# A nanobody on a bacilliredoxin: reading the interface loop by loop

## The surface under the binder

The target is a BrxA/BrxB-family bacilliredoxin from Bacteroidota. The binder covers a strand running from Glu122 to Phe127 and a neighbouring helix that presents Gln143, Val146, Ile147, Asn150 and Glu151. Asp131 and Lys182 lie at the margins. The surface is mixed: greasy side chains in the middle, polar and charged ones around them.

Target: MEQSNLTKITQQPSYDAVYVQPMREELTAVGCKELLTPEDVDKALDRNDDKTILVVINSVCGCSAGSGRPGVMMALQNSSIPDELYTLFGGMEKDAIDWYRNKYLANHQTSSPHIALFRNGEPVAIFKRSDIDGHTAESIASQLVVIFNNECSNTGPSISAKDFENITQGKYGCYTDLGKDKN

The binder is a nanobody, numbered sequentially along its chain. In the starting design, CDR1 and CDR2 face the helix, while CDR3 lies along the strand.

Starting binder: QVQLVESGGGLVQAGDSLRLSCAASGRTSSVTDQGWFRQALGKEREFVAVIKFVTDTTYYTDSVKGRFTISRDNAKNTVYLQMNSLKPEDTAVYYCARQRGYTPGENLREGDYDYWGQGTQVTVSS

This is the structural model for those sequences.
Amino acid sequence: MEQSNLTKITQQPSYDAVYVQPMREELTAVGCKELLTPEDVDKALDRNDDKTILVVINSVCGCSAGSGRPGVMMALQNSSIPDELYTLFGGMEKDAIDWYRNKYLANHQTSSPHIALFRNGEPVAIFKRSDIDGHTAESIASQLVVIFNNECSNTGPSISAKDFENITQGKYGCYTDLGKDKN
Amino acid sequence: QVQLVESGGGLVQAGDSLRLSCAASGRTSSVTDQGWFRQALGKEREFVAVIKFVTDTTYYTDSVKGRFTISRDNAKNTVYLQMNSLKPEDTAVYYCARQRGYTPGENLREGDYDYWGQGTQVTVSS
Repeated sequence: MEQSNLTKITQQPSYDAVYVQPMREELTAVGCKELLTPEDVDKALDRNDDKTILVVINSVCGCSAGSGRPGVMMALQNSSIPDELYTLFGGMEKDAIDWYRNKYLANHQTSSPHIALFRNGEPVAIFKRSDIDGHTAESIASQLVVIFNNECSNTGPSISAKDFENITQGKYGCYTDLGKDKN
Repeated sequence: QVQLVESGGGLVQAGDSLRLSCAASGRTSSVTDQGWFRQALGKEREFVAVIKFVTDTTYYTDSVKGRFTISRDNAKNTVYLQMNSLKPEDTAVYYCARQRGYTPGENLREGDYDYWGQGTQVTVSS
């Protein structure tokens, strides 16, 4: 694969920036940082330090809104969470998403929405669209918490319980230690 | 990267029991699914059983339900297949398989798995 200019924008967004902003904010409010360029993707994932890195491809679709984002938001309130938390927006930062998929998911089916955990540039877990669509946020959060408890050592929650309640307006419960207590 | 080694195969009589082991070495995710497949002479490789760590569930092909039990010893990084009430039609080469990384779902197809052992022969005579 020919290496592209990591700062060059070659693809236009599919959606109005104002329209998607609240969807981005659901994840940034719980501690995710946005990856906007291929360079941002490499800074997050081109590493060999044994840290665990969460990457979420956010999306306008109803399954992202109803299951994907809330599942991640709840799982990040667990006592063990990934060391670094990132998000990409499907249909918006297309060059960054293409670079992410081509370099870090070369041997995997790709989708939007998408949730993945990485260590040393390799996926430890991948939830594709079919693993999100048709599933509850609670089911996704449950699985993520088991994975986090077994693979991660950074201390959660990602934000305080008060801040989480305020951001979600009590819509989603506090899911500390949602997974099984066994590693 | 990951090496899977099966053991425990052999020649047995119908009605006997046999326990297969699959030891994994190398760098693996601790949360990945691991399963057993088998291939009888002249047939395609077929799913037998899977143990899923994240959801703490197991799945079996219909022909072995109630007779075979898959289990896992995480400390030894080993998965077992206990095969009871063996029948001549269980005769096959048994392969263990493991995912590179966790994916949700039942994972009942060869394509759901990345790492494969070399297989161990099980022969059940009548």

Every structure and every outcome here is computed; nothing has been measured. Each variant is built on the incumbent, the best design so far, and replaces it only if predicted to be better.

## CDR3 on the strand, CDR2 on the helix

Problem: Binder Tyr102 pairs backbone to backbone with target Val124 and Ile126, packs against Ala125, Phe127 and Ile147, and hydrogen-bonds to Gln143. Gly101 only grazes Pro123 and Val124, and Asp56 has no steady contact. Is the D56E/G101A/Y102V variant predicted to improve on the incumbent?

Solution: No, it is predicted to be a step backward, and the incumbent stays. Ala101 gains packing on Pro123, Val124 and Ile126, but Val102 keeps only the backbone pairing and Ala125. The smaller, nonpolar valine probably cannot replace tyrosine's reach, though the mutations were made together.

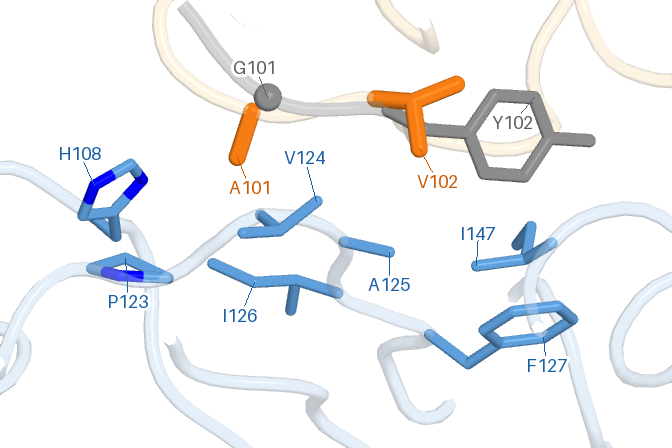
Close-up of Y102V and G101A, old side chains gray, new ones orange and target residues blue, including Val124, Ala125, Phe127 and Ile147. Each close-up shows one of several predicted models, with close polar atoms joined by dashes; the text follows the consensus of the predictions, so the two can differ.

Problem: Binder Phe53 packs on target Val146 and Asn150. Is the F53L variant a stronger binder?

Solution: No, it is predicted to be a much weaker one, so Phe53 stays. The model finds no reliable placement for the variant, leaving no new contacts to read. Leucine is greasy but has no aromatic ring, which may be what this spot misses.

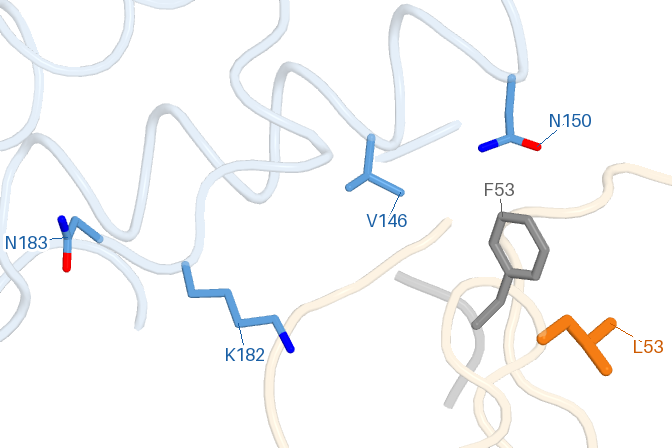
Close-up of F53L, with target residues Val146, Asn150, Lys182 and Asn183.

Problem: Binder Thr55 packs on target Gln143. Predict the consequence of T55F for target engagement.

Solution: Engagement is probably much weaker, and the incumbent stands. Phe55 touches more of the helix, reaching Ser142, Gln143 and Val146, yet Phe53 loses Val146 and Asn150. The likely reason is bulk: the new ring seems to crowd out its neighbour.

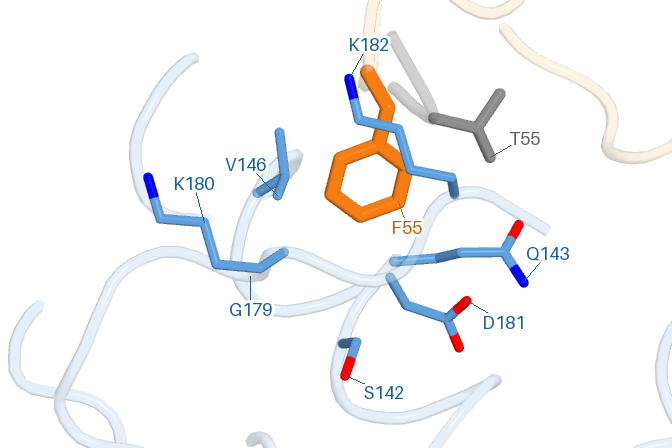
Close-up of T55F, with target residues including Ser142, Gln143 and Val146.

## CDR1 at the helix end, CDR3 at its far edge

Problem: Binder Val31 packs on target Asn150 and Glu151, Pro104 packs on Phe127 and Asp131, and Gly101 lies lightly by Pro123 and Val124. Does V31W/G101I/P104Y render the binder less effective?

Solution: Yes, far less effective by prediction, and none of the three mutations is kept. The predicted complex is too uncertain to show where the new side chains go. All three add bulk, which may be hard to fit at once, but the blame cannot be divided.

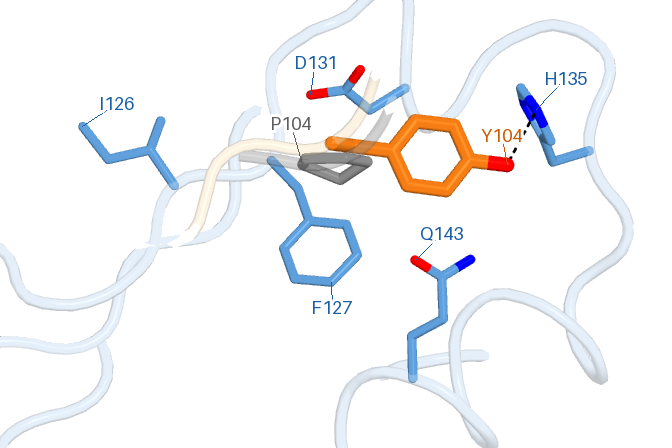
Close-up of P104Y, with target residues Ile126, Phe127, Asp131, His135 and Gln143.

Problem: Binder Ser30 makes slight contact with target Asn150 and Glu151. In a short answer, what is the expected effect of S30I on binding?

Solution: Roughly none is expected, so the incumbent is unchanged. Ile30 packs on Asn150 and Thr103 gains Ile126, but Val31 loses Asn150 and Phe53 loses both its helix contacts. Gains and losses may simply offset each other.

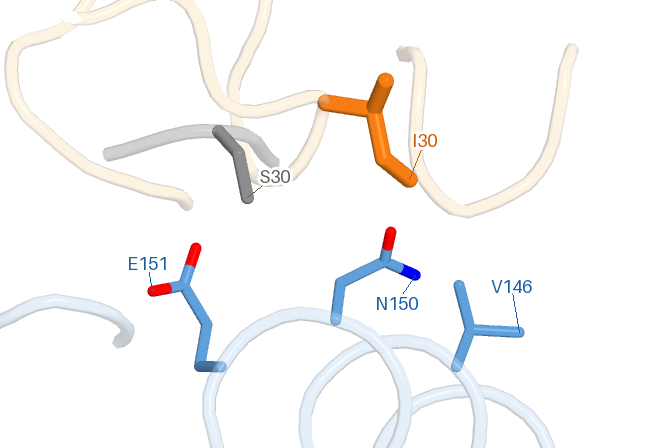
Close-up of S30I, with target residues Val146, Asn150 and Glu151.

Problem: Phe53 sits on target Val146 and Asn150, Tyr102 spans the strand and reaches Gln143, and Pro104 rests on Phe127 and Asp131. Does F53Y/Y102Q/P104D favour or disfavour binding?

Solution: It is predicted to disfavour binding strongly, and the incumbent remains. No dependable pose emerges. One plausible contributor is charge, since Asp104 would sit near the target's own Asp131, but the three mutations cannot be separated.

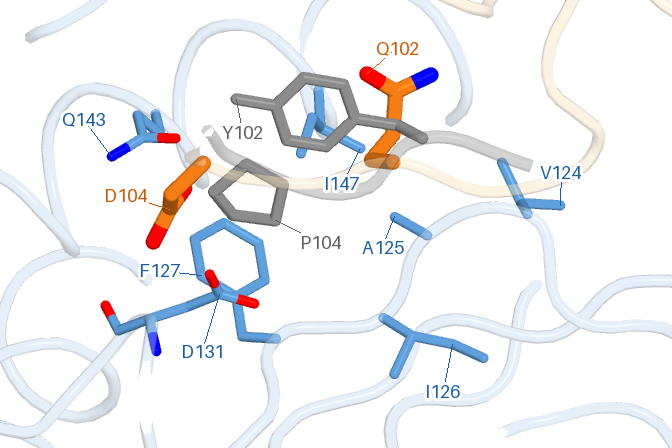
Close-up of Y102Q and P104D, the variant laid onto the earlier design's pose, with target residues including Val124, Phe127, Asp131 and Gln143.

## CDR2 over the helix, with its neighbours

Problem: Position 53 again, where binder Phe53 packs on target Val146 and Asn150. Is the F53W variant predicted to improve on the incumbent?

Solution: Yes, an improvement is predicted, and F53W is carried forward. Trp53 packs on the same two residues, so the contacts alone do not explain the gain. Its larger aromatic surface is a reasonable guess.

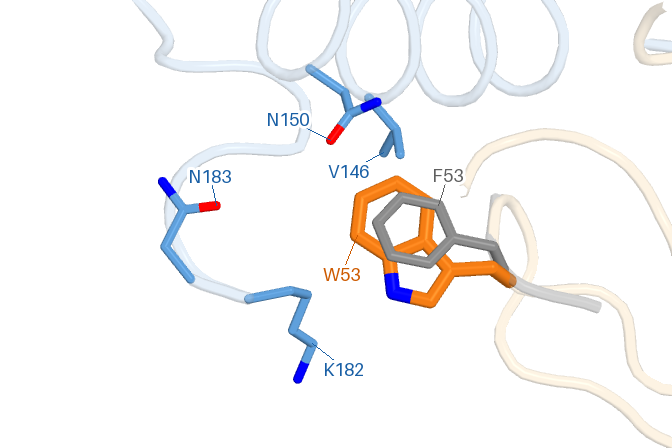
Close-up of F53W, with target residues Val146, Asn150, Lys182 and Asn183.

Problem: In the new incumbent, Val31 packs on target Asn150 and Glu151, Val54 packs on Gln143, Val146 and Ile147, and Gly105 brushes Asp131. Is the V31N/V54R/G105L variant a stronger binder?

Solution: No, it is predicted to be far weaker, and the incumbent holds. The model offers no firm placement. Putting a charged arginine where valine met greasy Val146 and Ile147 may be costly, but the other two mutations could share the blame.

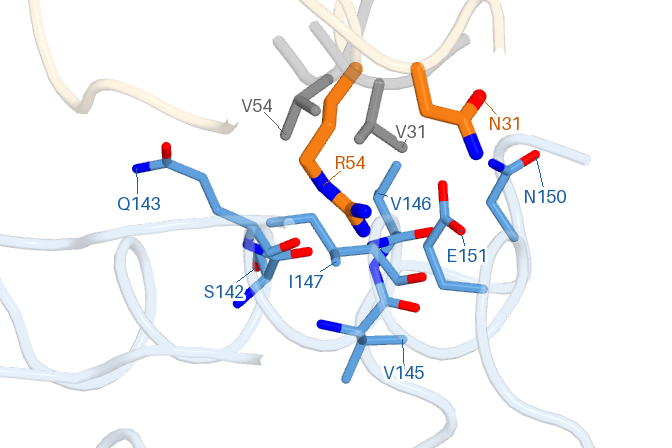
Close-up of V54R and V31N, the variant laid onto the earlier design's pose, with target residues including Gln143, Val146, Ile147, Asn150 and Glu151.

Problem: Thr55 packs on target Gln143, Arg100 lies loosely near His108, Glu122 and Pro123, and Tyr102 holds the strand and Gln143. Predict the consequence of T55E/R100E/Y102E for target engagement.

Solution: Engagement is probably much weaker, so nothing is carried forward. Again the pose cannot be trusted. Three new negative charges arrive, one of them near the target's Glu122, and repulsion is a likely part of the problem, though no single mutation can be singled out.

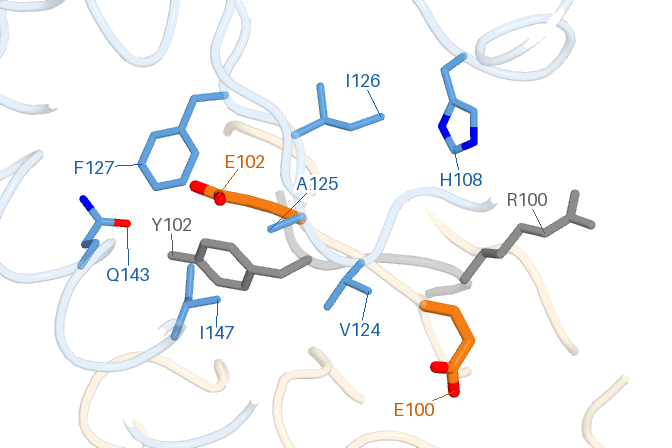
Close-up of Y102E and R100E, the variant laid onto the earlier design's pose, with target residues including His108, Val124, Phe127 and Gln143.

Problem: Ser30 now hydrogen-bonds to target Asn150, Val54 packs on Gln143, Val146 and Ile147, and Tyr102 keeps its strand and Gln143 contacts. Does S30N/V54L/Y102L render the binder less effective?

Solution: Yes, much less effective by prediction, and the incumbent survives. There is no settled complex to inspect. Leucine at 102 has neither tyrosine's ring nor its hydroxyl, which may matter, but it did not change alone.

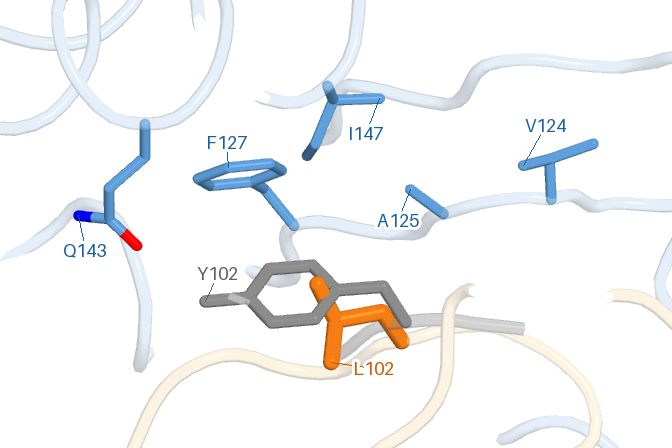
Close-up of Y102L, with target residues Val124, Ala125, Phe127, Gln143 and Ile147.

## CDR3's tip, CDR1 and the proline

Problem: Binder Gly101 has no side chain to offer and only skims target Pro123 and Val124. In brief, what is the expected effect of G101M on binding?

Solution: It is expected to enhance binding, and G101M joins F53W in the incumbent. Met101 packs on His108, Pro123, Val124 and Ile126, while Trp53 gives up Val146. A long, greasy side chain probably suits this largely nonpolar patch.

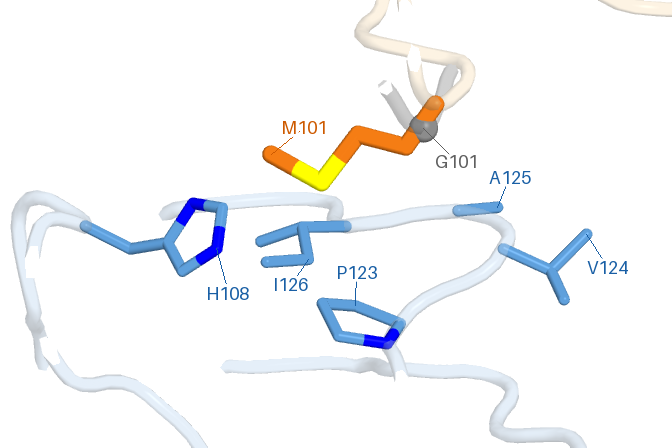
Close-up of G101M, with target residues His108, Pro123, Val124, Ala125 and Ile126.

Problem: Binder Val31 packs on target Asn150 and Glu151. Does V31N, made alone, favour or disfavour binding?

Solution: It is predicted to disfavour binding strongly, and Val31 stays. Asn31 gains a hydrogen bond to Glu151 and Trp53 gains Ile147, but Val54 loses Ile147 and Thr55 loses Gln143. The new polar contact apparently does not repay the lost nonpolar packing.

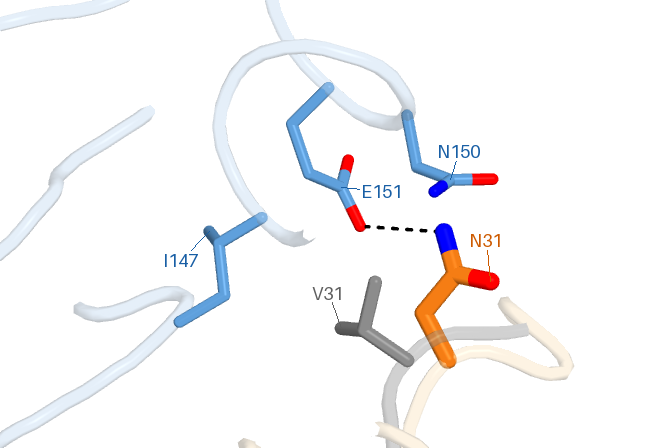
Close-up of V31N, with target residues Ile147, Asn150 and Glu151.

Problem: Ser29 hydrogen-bonds to target Glu151, Val54 packs on Gln143, Val146 and Ile147, and Pro104 packs on Phe127 and Asp131. Is the S29K/V54I/P104L variant predicted to improve on the incumbent?

Solution: No, a large step backward is predicted, and the incumbent is untouched. The placement is unreliable, so neither the contacts nor the grouped mutations reveal which change does the harm.

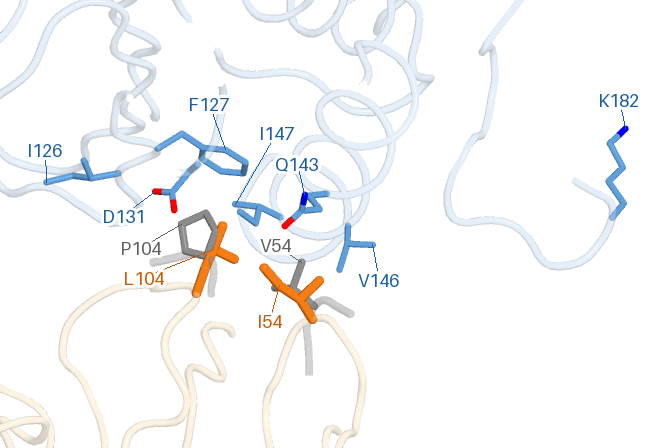
Close-up of V54I and P104L, with target residues including Phe127, Asp131, Gln143, Val146 and Ile147.

Problem: Pro104 alone is now replaced; it packs on target Phe127 and Asp131. Is the P104F variant a stronger binder?

Solution: No, it is predicted to be weaker, and Pro104 is retained. Phe104 touches the same two residues. Trp53 gains Gln143, Val146 and Ile147 just as Val54 loses them. These contacts do not clearly explain the drop.

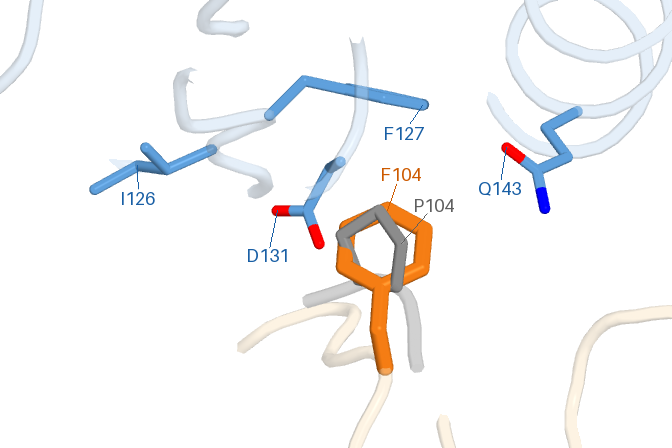
Close-up of P104F, with target residues Ile126, Phe127, Asp131 and Gln143.

## CDR1 and CDR3 across the strand

Problem: Ser29 hydrogen-bonds to target Glu151, Ser30 to Asn150, and Met101 packs on His108, Pro123, Val124 and Ile126. Predict the consequence of S29K/S30L/M101W for target engagement.

Solution: Engagement is probably stronger, and all three mutations enter the incumbent. Lys29 now packs on Val124, Leu30 only skims Asn150, and Trp101 packs on Pro123, Val124 and Ile126. Trp53 regains Val146. Tryptophan's broad aromatic surface may help, but the credit belongs to the set.

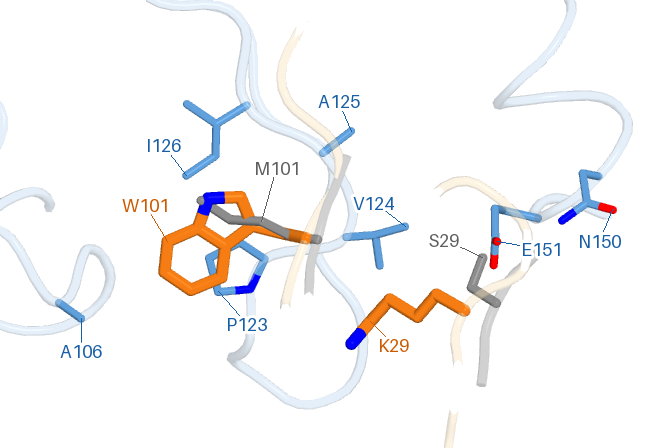
Close-up of M101W and S29K, with target residues including Pro123, Val124, Ile126, Asn150 and Glu151.

Problem: Lys29 packs on target Val124, Thr55 on Gln143, and Tyr102 holds the strand, Ile147 and Gln143. Does K29R/T55Y/Y102T render the binder less effective?

Solution: Yes, far less effective by prediction, and the incumbent stays. No pose is firm enough to interpret. Threonine at 102 keeps a hydroxyl but loses the ring, a possible weakness among three joined mutations.

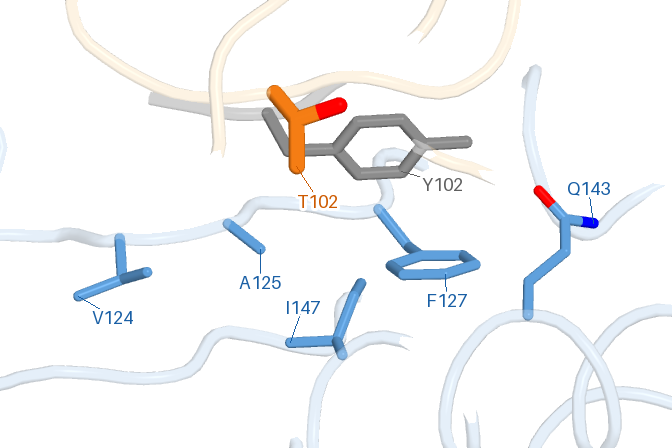
Close-up of Y102T, with target residues Val124, Ala125, Phe127, Gln143 and Ile147.

Problem: Binder Tyr102 pairs with target Val124 and Ile126, packs on Ala125, Phe127 and Ile147, and hydrogen-bonds to Gln143. In a sentence, what is the expected effect of Y102F on binding?

Solution: It is expected to diminish binding greatly, so Tyr102 stays. Phe102 keeps the pairing and the packing but loses the hydrogen bond to Gln143. Lys29, Val54 and Thr55 each lose a contact too. The missing hydroxyl is the likely root.

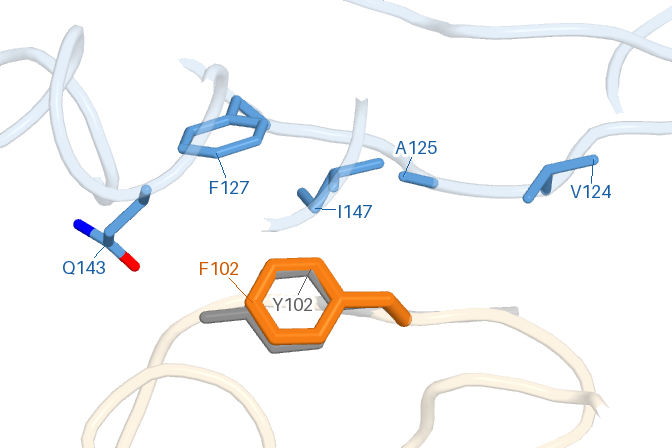
Close-up of Y102F, with target residues Val124, Ala125, Phe127, Gln143 and Ile147.

Problem: Leu30 skims target Asn150, Val31 packs on Asn150 and Glu151, and Tyr102 makes the contacts just described. Does L30T/V31W/Y102F favour or disfavour binding?

Solution: It is predicted to disfavour binding strongly, and the incumbent is kept. The binder shifts on the target: Thr30 packs on Val124, Trp31 only grazes Glu151, and Phe102 again lacks the Gln143 hydrogen bond. Lys29, Trp53 and Thr55 lose contacts as well. Y102F alone is already predicted to be harmful, so the other two mutations' shares stay unclear.

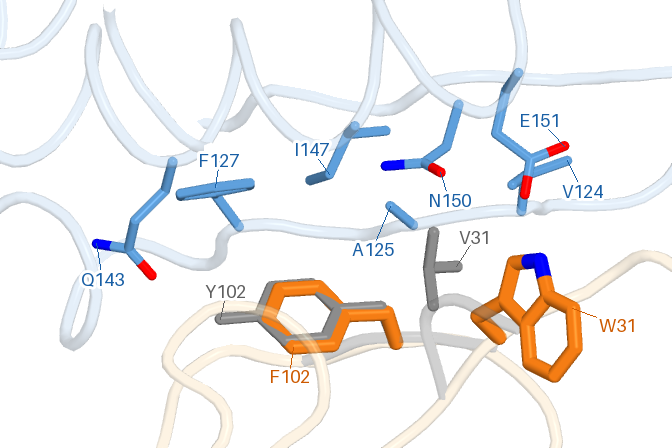
Close-up of Y102F and V31W, with target residues including Val124, Phe127, Gln143, Asn150 and Glu151.

## The whole interface

The overall best is the incumbent carrying S29K/S30L/F53W/G101W, predicted to be far better than the starting design.

Final binder: QVQLVESGGGLVQAGDSLRLSCAASGRTKLVTDQGWFRQALGKEREFVAVIKWVTDTTYYTDSVKGRFTISRDNAKNTVYLQMNSLKPEDTAVYYCARQRWYTPGENLREGDYDYWGQGTQVTVSS

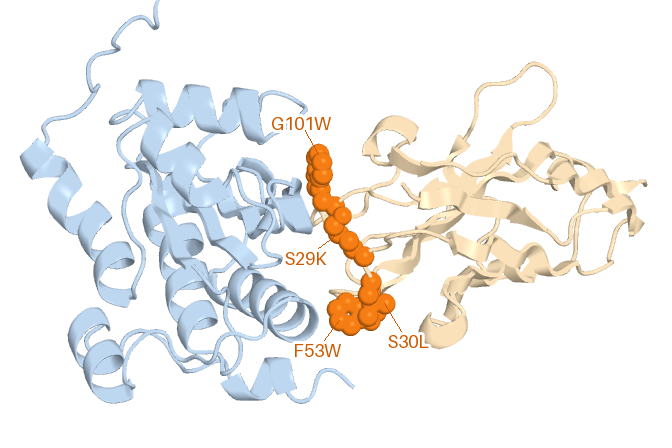
The whole final complex, target pale blue and binder pale orange, with the side chains that differ from the start as orange spheres.

In its confidently modelled complex, Trp53 packs on target Val146, Asn150 and Lys182, and its backbone hydrogen-bonds to Lys182. Arg100 forms a salt bridge with Glu122.

What does this target want from a binder? The predictions favor tyrosine at 102, with both ring and hydroxyl: every replacement tried there scores worse, and phenylalanine does so alone. At 53 they favor a large aromatic, with tryptophan ahead of phenylalanine and leucine poor. At 101 they favor a long or broad nonpolar side chain over glycine; methionine helps alone, while tryptophan's gain came in company.

Val31 and Thr55 look best left compact: asparagine at 31 and phenylalanine at 55 each do great harm alone. Pro104 also looks worth keeping, although the contacts do not say why. Val54 suits its greasy neighbours, but its replacements were only tested in groups. Position 30 seems tolerant of isoleucine, and lysine at 29 appears in both a better and a far worse group, so its own effect is open.

Above all, the predictions caution against adding charge or bulk where the fit is already close, and against counting contacts one at a time: a new one often costs a neighbour its own.